The target is protein Msf1 from Zymoseptoria, or possibly one domain of it.

Target sequence: MKFFSSSHEFAYSWDEVSTANWRKYCPWNDKSTHVIAVDTLSRSLSPTTGILRTERLITCKQSAPSWLRSILGSKEDTSLVYEVSYVDAAAKKVTMCSQNLTWNDILSVQETVVYRPGPRGMKGETTTIFEQRAKIIALCGGWQKIKNAVEDFSIERFKQNAAKGREGFERVLRISREVFAEEREKREMQRA

Starting binder sequence: MKTKKELFKEYLKKLQKTDDPKKVIEEIFDEVFPDEMDNSGMINYIPMIALAFIKEKEKEEEQ

All structures and effects on binding described here are estimates from a structure prediction model, presumably reasonable but never measured.

The first variant, I54A, shortens a side chain in the binder's third helix that rests against the target's Cys140 and Trp143. It ranks about the same as the parent sequence and is not adopted. Ala54 makes no consistent contact with the target, so the isoleucine's contacts probably contribute little.

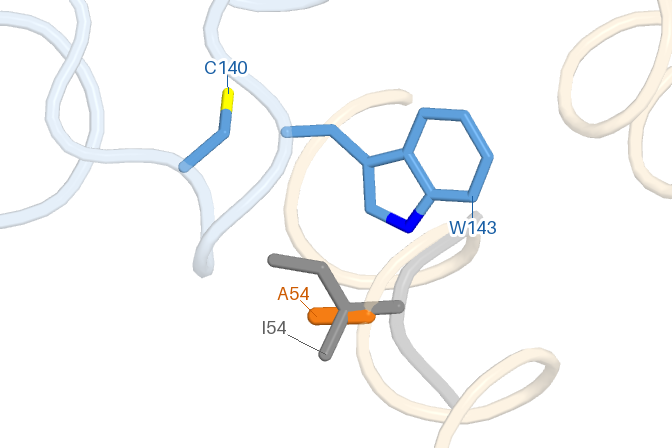
I54A is shown near the target's Cys140 and Trp143, with the old side chain in gray, the new one in orange and target residues in blue. These views use one predicted model apiece and draw its polar contacts as dashes; a bond that most other predictions lack is treated as absent in the text.

F29Y adds a hydroxyl to a ring in the second helix that lies against the target's Phe153. The mutation is computed to be unfavorable. Tyr29 keeps that contact and hydrogen bonds to the target's Arg157, but the binder's first helix loses contacts with the target's Trp67 and Leu68. The new bond may not repay the cost of taking a hydroxyl out of water.

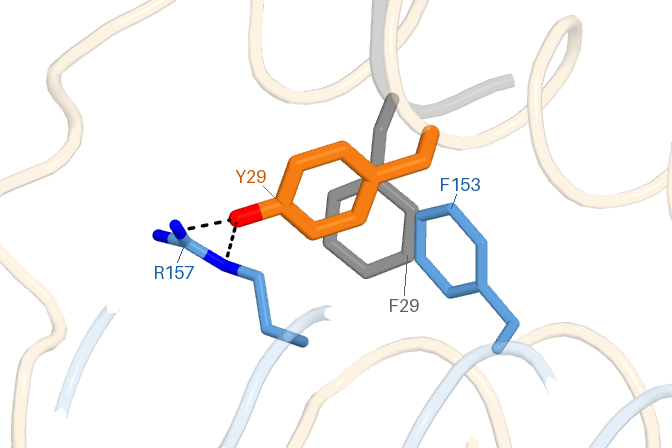
F29Y is shown with the target's Phe153 and Arg157.

In the third helix, Ala50 touches the target's Trp143. Replacing it in A50P gives a variant that ranks worse. Pro50 meets the target's Val150 instead, and the binder settles differently, losing contacts with the target's Trp67, Leu68 and Ile71. Proline lacks a backbone hydrogen-bond donor and probably distorts the helix here.

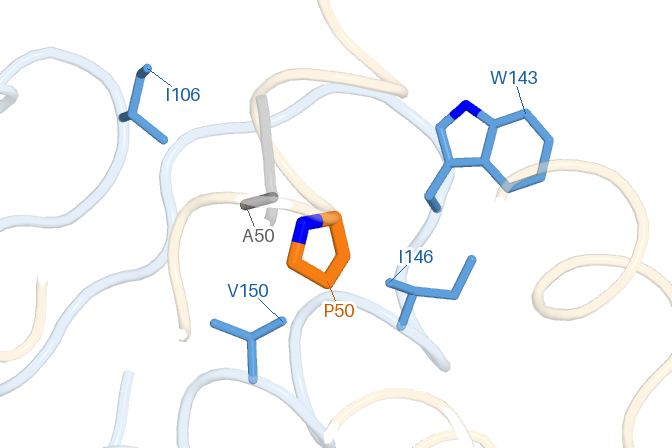
A50P is shown among the target's Ile106, Trp143, Ile146 and Val150.

F8L alters a first-helix residue that spans the target's Trp67, Leu68 and Ile71. This variant comes out behind in the prediction. Leu8 only grazes Ile71, and the binder moves on the target. The patch appears to need the particular shape of phenylalanine as well as its hydrophobicity.

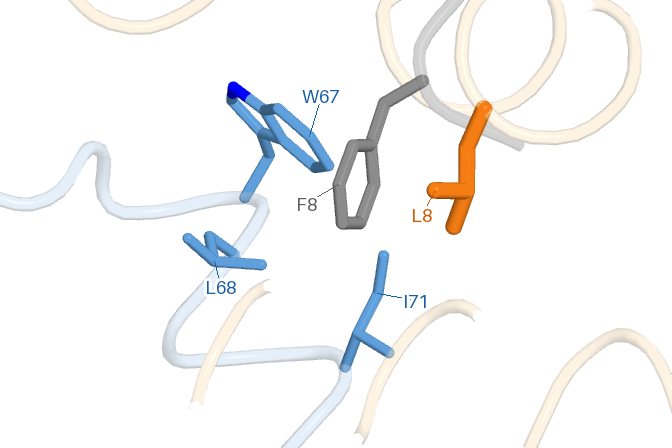
F8L is shown with the target's Trp67, Leu68 and Ile71.

The binder's Asp38, in the loop before the third helix, has no lasting contact with the target. With D38F the ranking is essentially unchanged, and the parent sequence stays. Phe38 gains a backbone hydrogen bond to the target's Asn161, but the ring itself seems to find no useful partner.

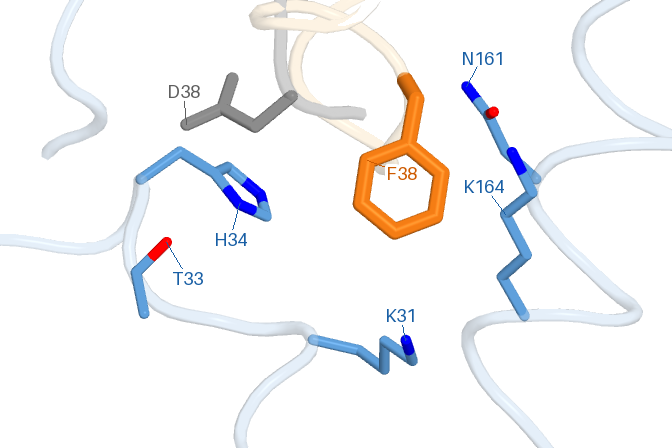
D38F is shown near the target's Lys31, His34, Asn161 and Lys164.

N44P replaces a third-helix residue that touches the target's Gln62 and hydrogen bonds to its Ser79. It is computed to be unfavorable. Pro44 stays against both residues without the hydrogen bond, and either that loss or strain in the helix could be responsible.

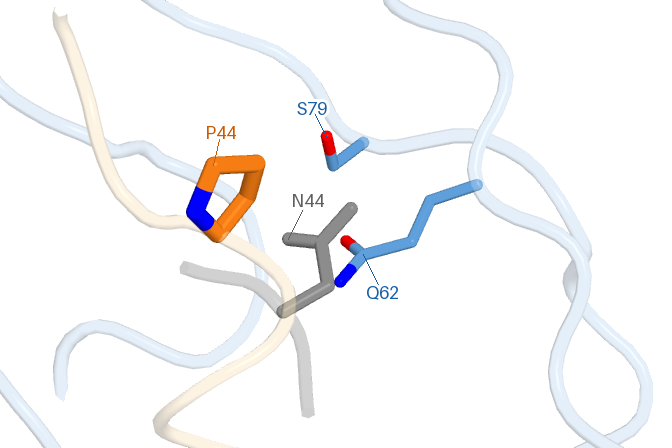
N44P is shown with the target's Gln62 and Ser79.

K4E reverses the charge of a first-helix residue lying against the target's Trp67. The variant ranks worse. Glu4 still reaches Trp67, but the binder is displaced, and its Lys5 and Phe8 lose contacts with this patch. An electron-rich tryptophan ring generally suits a cation better than a carboxylate, which may explain the result.

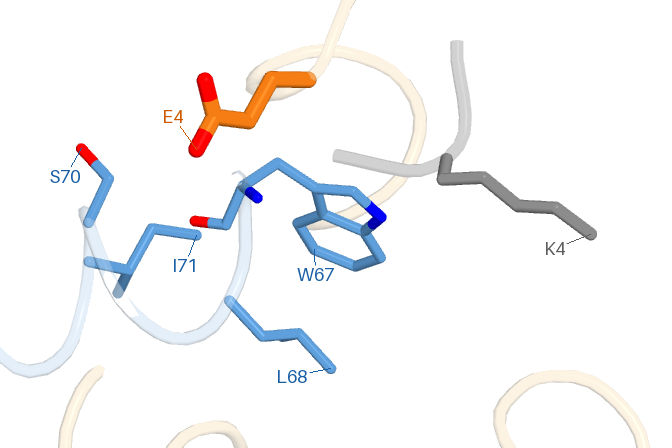
K4E is shown near the target's Trp67, Leu68 and Ile71, with the old binder superimposed on the new pose.

F8Y returns to the binder's ring that covers the target's Trp67, Leu68 and Ile71, this time adding a hydroxyl. It falls far behind in the prediction, and the model cannot place the binder reliably. No new contacts can therefore be assigned, but together with F8L the result suggests a closely fitted, nonpolar site.

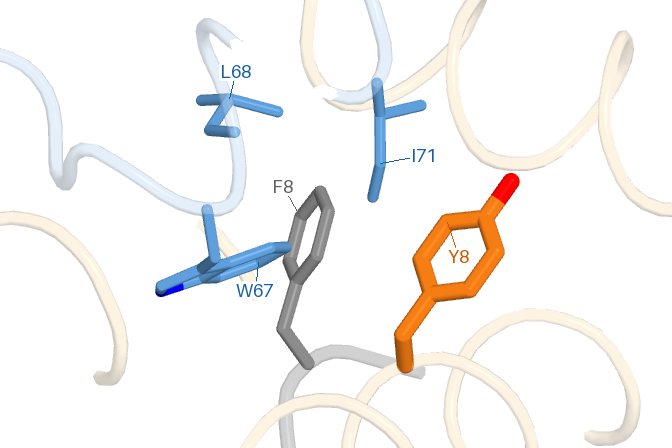
F8Y is shown with the target's Trp67, Leu68 and Ile71.

Near the start of the third helix, S40I replaces a small polar residue that touches the target's His34. The mutation is computed to be favorable, and this variant becomes the parent sequence. Ile40 reaches the target's Tyr25 and Cys60, plausibly burying nonpolar surface that serine cannot cover. The binder's Leu12 and Leu15 also gain contact with the target's Trp143, and Leu15 forms a backbone hydrogen bond to its Lys145. Some contacts with the target's Trp67 and Leu68 lapse, as they do in F29Y, so those losses alone do not decide an outcome.

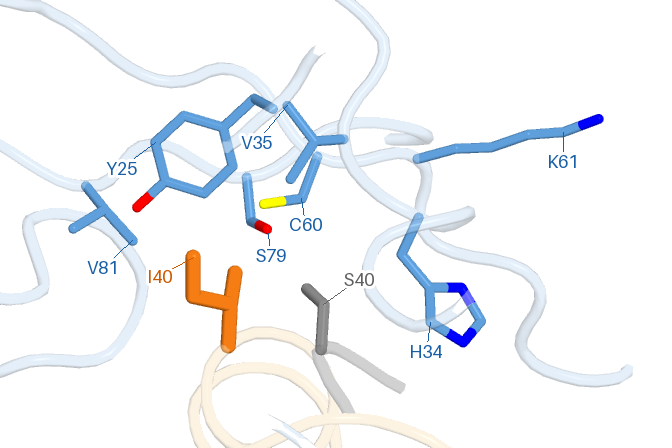
S40I is shown with the target's Tyr25, His34, Cys60 and Val81.

The neighboring binder residue, Gly41, only brushes the target's His34. Enlarging it with G41Y makes the design rank worse. Tyr41 contacts the target's His34, Asn161 and Lys164 and hydrogen bonds to the backbone of its Lys31. These gains may come at the expense of fit elsewhere, since the binder's Ile25 leaves the target's Val150 and its Phe33 leaves the target's Leu68.

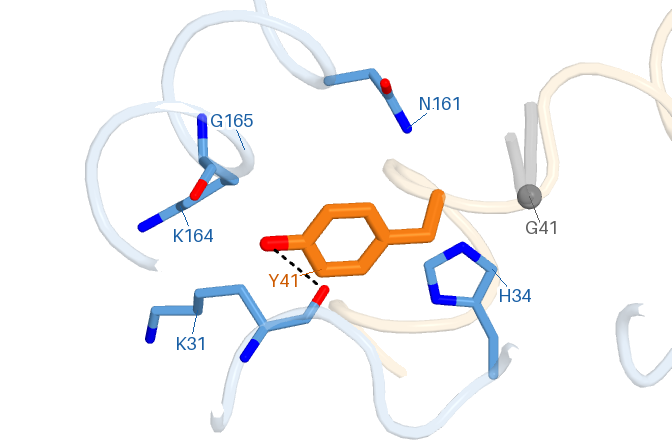
G41Y is shown with the target's Lys31, His34, Asn161 and Lys164.

Y45I changes a third-helix residue that, in the parent sequence, touches the target's Gln62 and hydrogen bonds to the backbone of its Lys61 and Ser63. The variant comes out behind. Ile45 lies against the target's Ala64 and Leu68 instead, and the binder's first helix loses contacts with the target's Trp143. The tyrosine hydroxyl probably anchors the binder to exposed backbone in a way that isoleucine cannot.

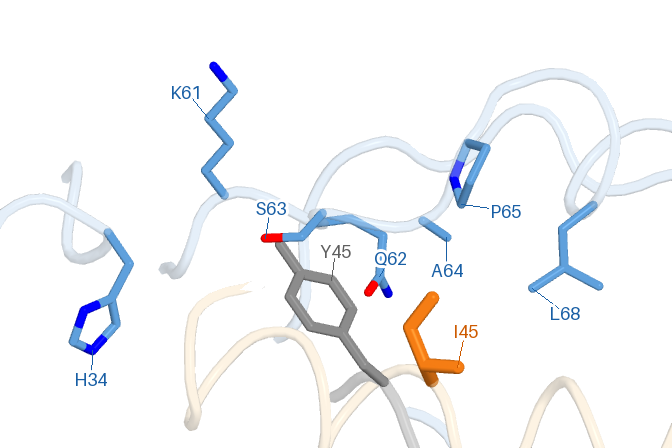
Y45I is shown with the target's Lys61, Gln62, Ser63, Ala64 and Leu68.

At the start of the second helix, Pro21 sits against the target's Ala149. P21L is computed to be strongly unfavorable. Leu21 contacts the target's Lys145 instead, and the binder's Leu15 and Gln16 both lose their backbone hydrogen bonds to that lysine. A compact, rigid proline may be what holds this corner in position.

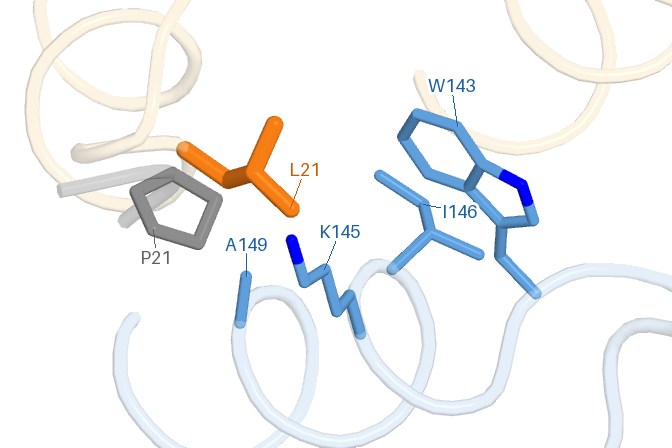
P21L is shown with the target's Trp143, Lys145, Ile146 and Ala149.

P21D puts a negative charge in place of the same proline beside the target's Ala149. It ranks worse than the parent sequence, though by less than P21L. Asp21 keeps the contact and forms a salt bridge with the target's Lys145, but the binder's Ile25 loses the target's Ala149 and Val150. The charge pair may offset only part of the cost of removing proline.

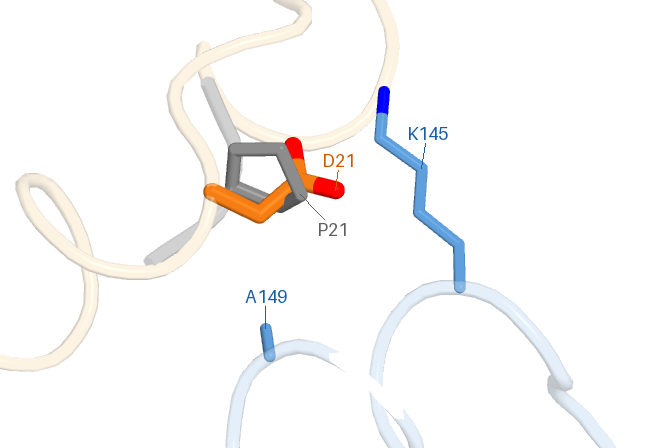
P21D is shown with the target's Lys145 and Ala149.

M48R introduces a positive charge where the third helix meets the target's Ala64 and Leu72. The prediction puts this variant behind. Arg48 touches the target's Leu72 and Trp103, while the salt bridge from the binder's Glu26 to the target's Arg157 is lost. Such hydrophobic surroundings probably suit methionine better than a charged group.

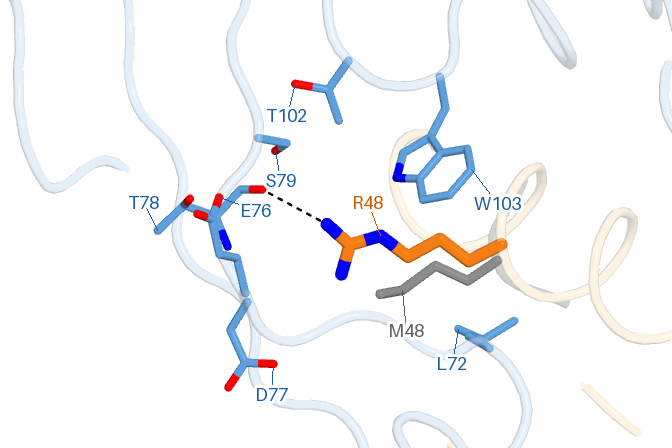
M48R is shown near the target's Leu72, Thr102 and Trp103.

In the first helix, Leu15 contacts the target's Trp143 and Ile146 and makes a backbone hydrogen bond to its Lys145. The L15W variant ranks far worse. Trp15 retains only Ile146, and the binder's Leu12 and Gln16 also lose contacts in this region. The large ring probably holds the helix away from the target.

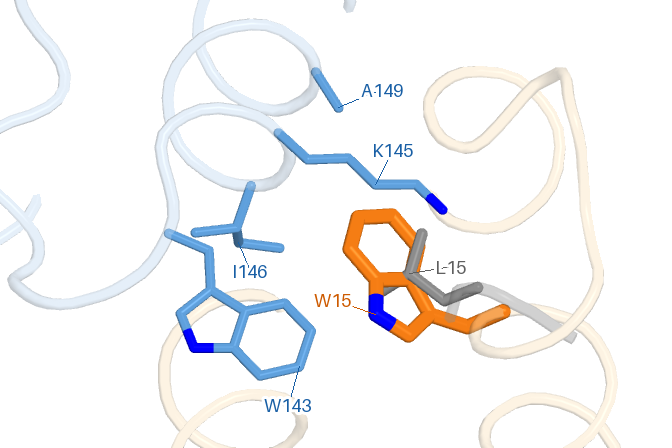
L15W is shown with the target's Trp143, Lys145, Ile146 and Ala149.

F33Y adds a hydroxyl to a loop residue that rests on the target's Ala64 and Leu68. It is computed to be highly unfavorable. Tyr33 makes only glancing contact with these residues and with the target's Ser63 and Pro65, and the salt bridge from the binder's Glu26 disappears. As at binder position 8, there seems to be little tolerance for a polar tip on the ring.

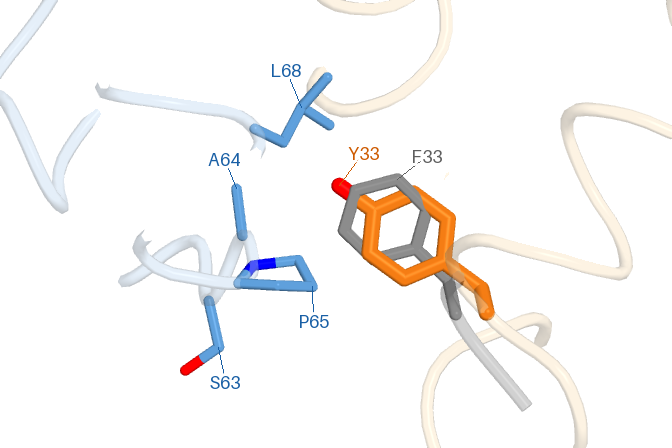
F33Y is shown with the target's Ser63, Ala64, Pro65 and Leu68.

P47A replaces a residue within the third helix that touches the target's Trp103, Ile106 and Leu107. This variant comes out ahead in the prediction and becomes the parent sequence. Ala47 keeps Trp103 and Leu107, while the binder's Ile43 also reaches Leu107, its Asn39 hydrogen bonds to the target's Asn161, and its Lys55 meets the target's Ile71. Alanine restores a backbone donor and probably allows a more regular helix, in keeping with the results of A50P and N44P.

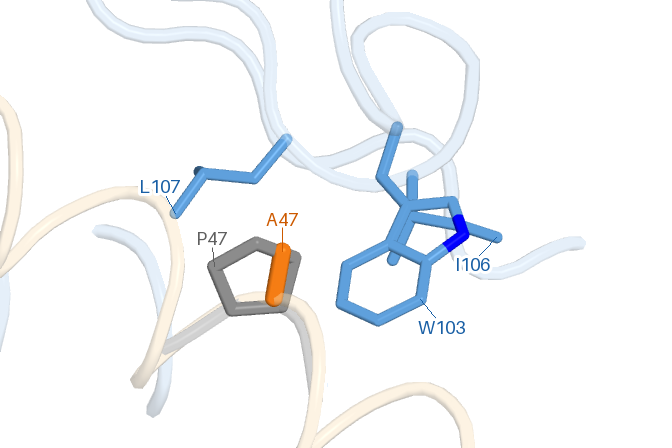
P47A is shown with the target's Trp103, Ile106 and Leu107.

The best design overall carries S40I and P47A. It ranks far better than the starting binder, and its interface is predicted with confidence.

Final binder sequence: MKTKKELFKEYLKKLQKTDDPKKVIEEIFDEVFPDEMDNIGMINYIAMIALAFIKEKEKEEEQ

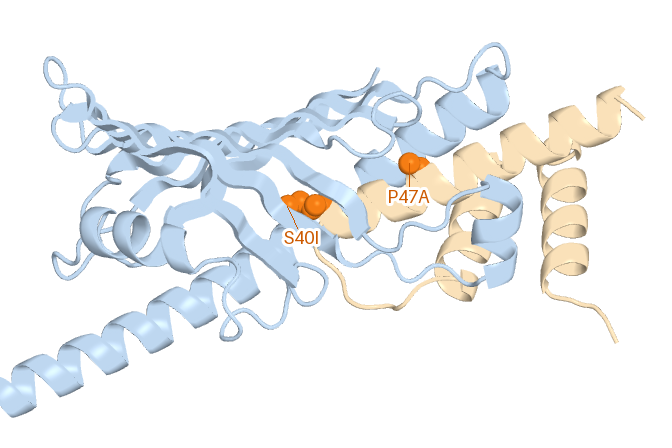
The final complex is shown with the target in pale blue, the binder in pale orange and the side chains changed by S40I and P47A as orange spheres.

For this target, the predictions favor a proline-free third helix with well-fitted nonpolar side chains: Ile40 against the target's Tyr25, Cys60 and Val81, Ala47 against its Trp103 and Leu107, and Met48 against its Leu72 and Trp103. The binder's Tyr45 supplies a hydrogen bond to target backbone, and asparagine is preferred to proline at position 44. Around the target's Trp67 and Leu68, the model favors phenylalanine at binder positions 8 and 33 and lysine over glutamate at 4. The binder's Leu15 and Pro21 suit the target surface from Trp143 to Ala149, and its Phe29 suits the target's Phe153. Binder positions 38 and 54 tolerate the mutations tried.

The predictions disfavor hydroxyls on those three phenylalanines, bulky residues at binder positions 15, 21 and 41, and a positive charge at 48. A new hydrogen bond or salt bridge is not enough to improve the ranking in several variants, so each is best judged by the predicted fit of the whole interface.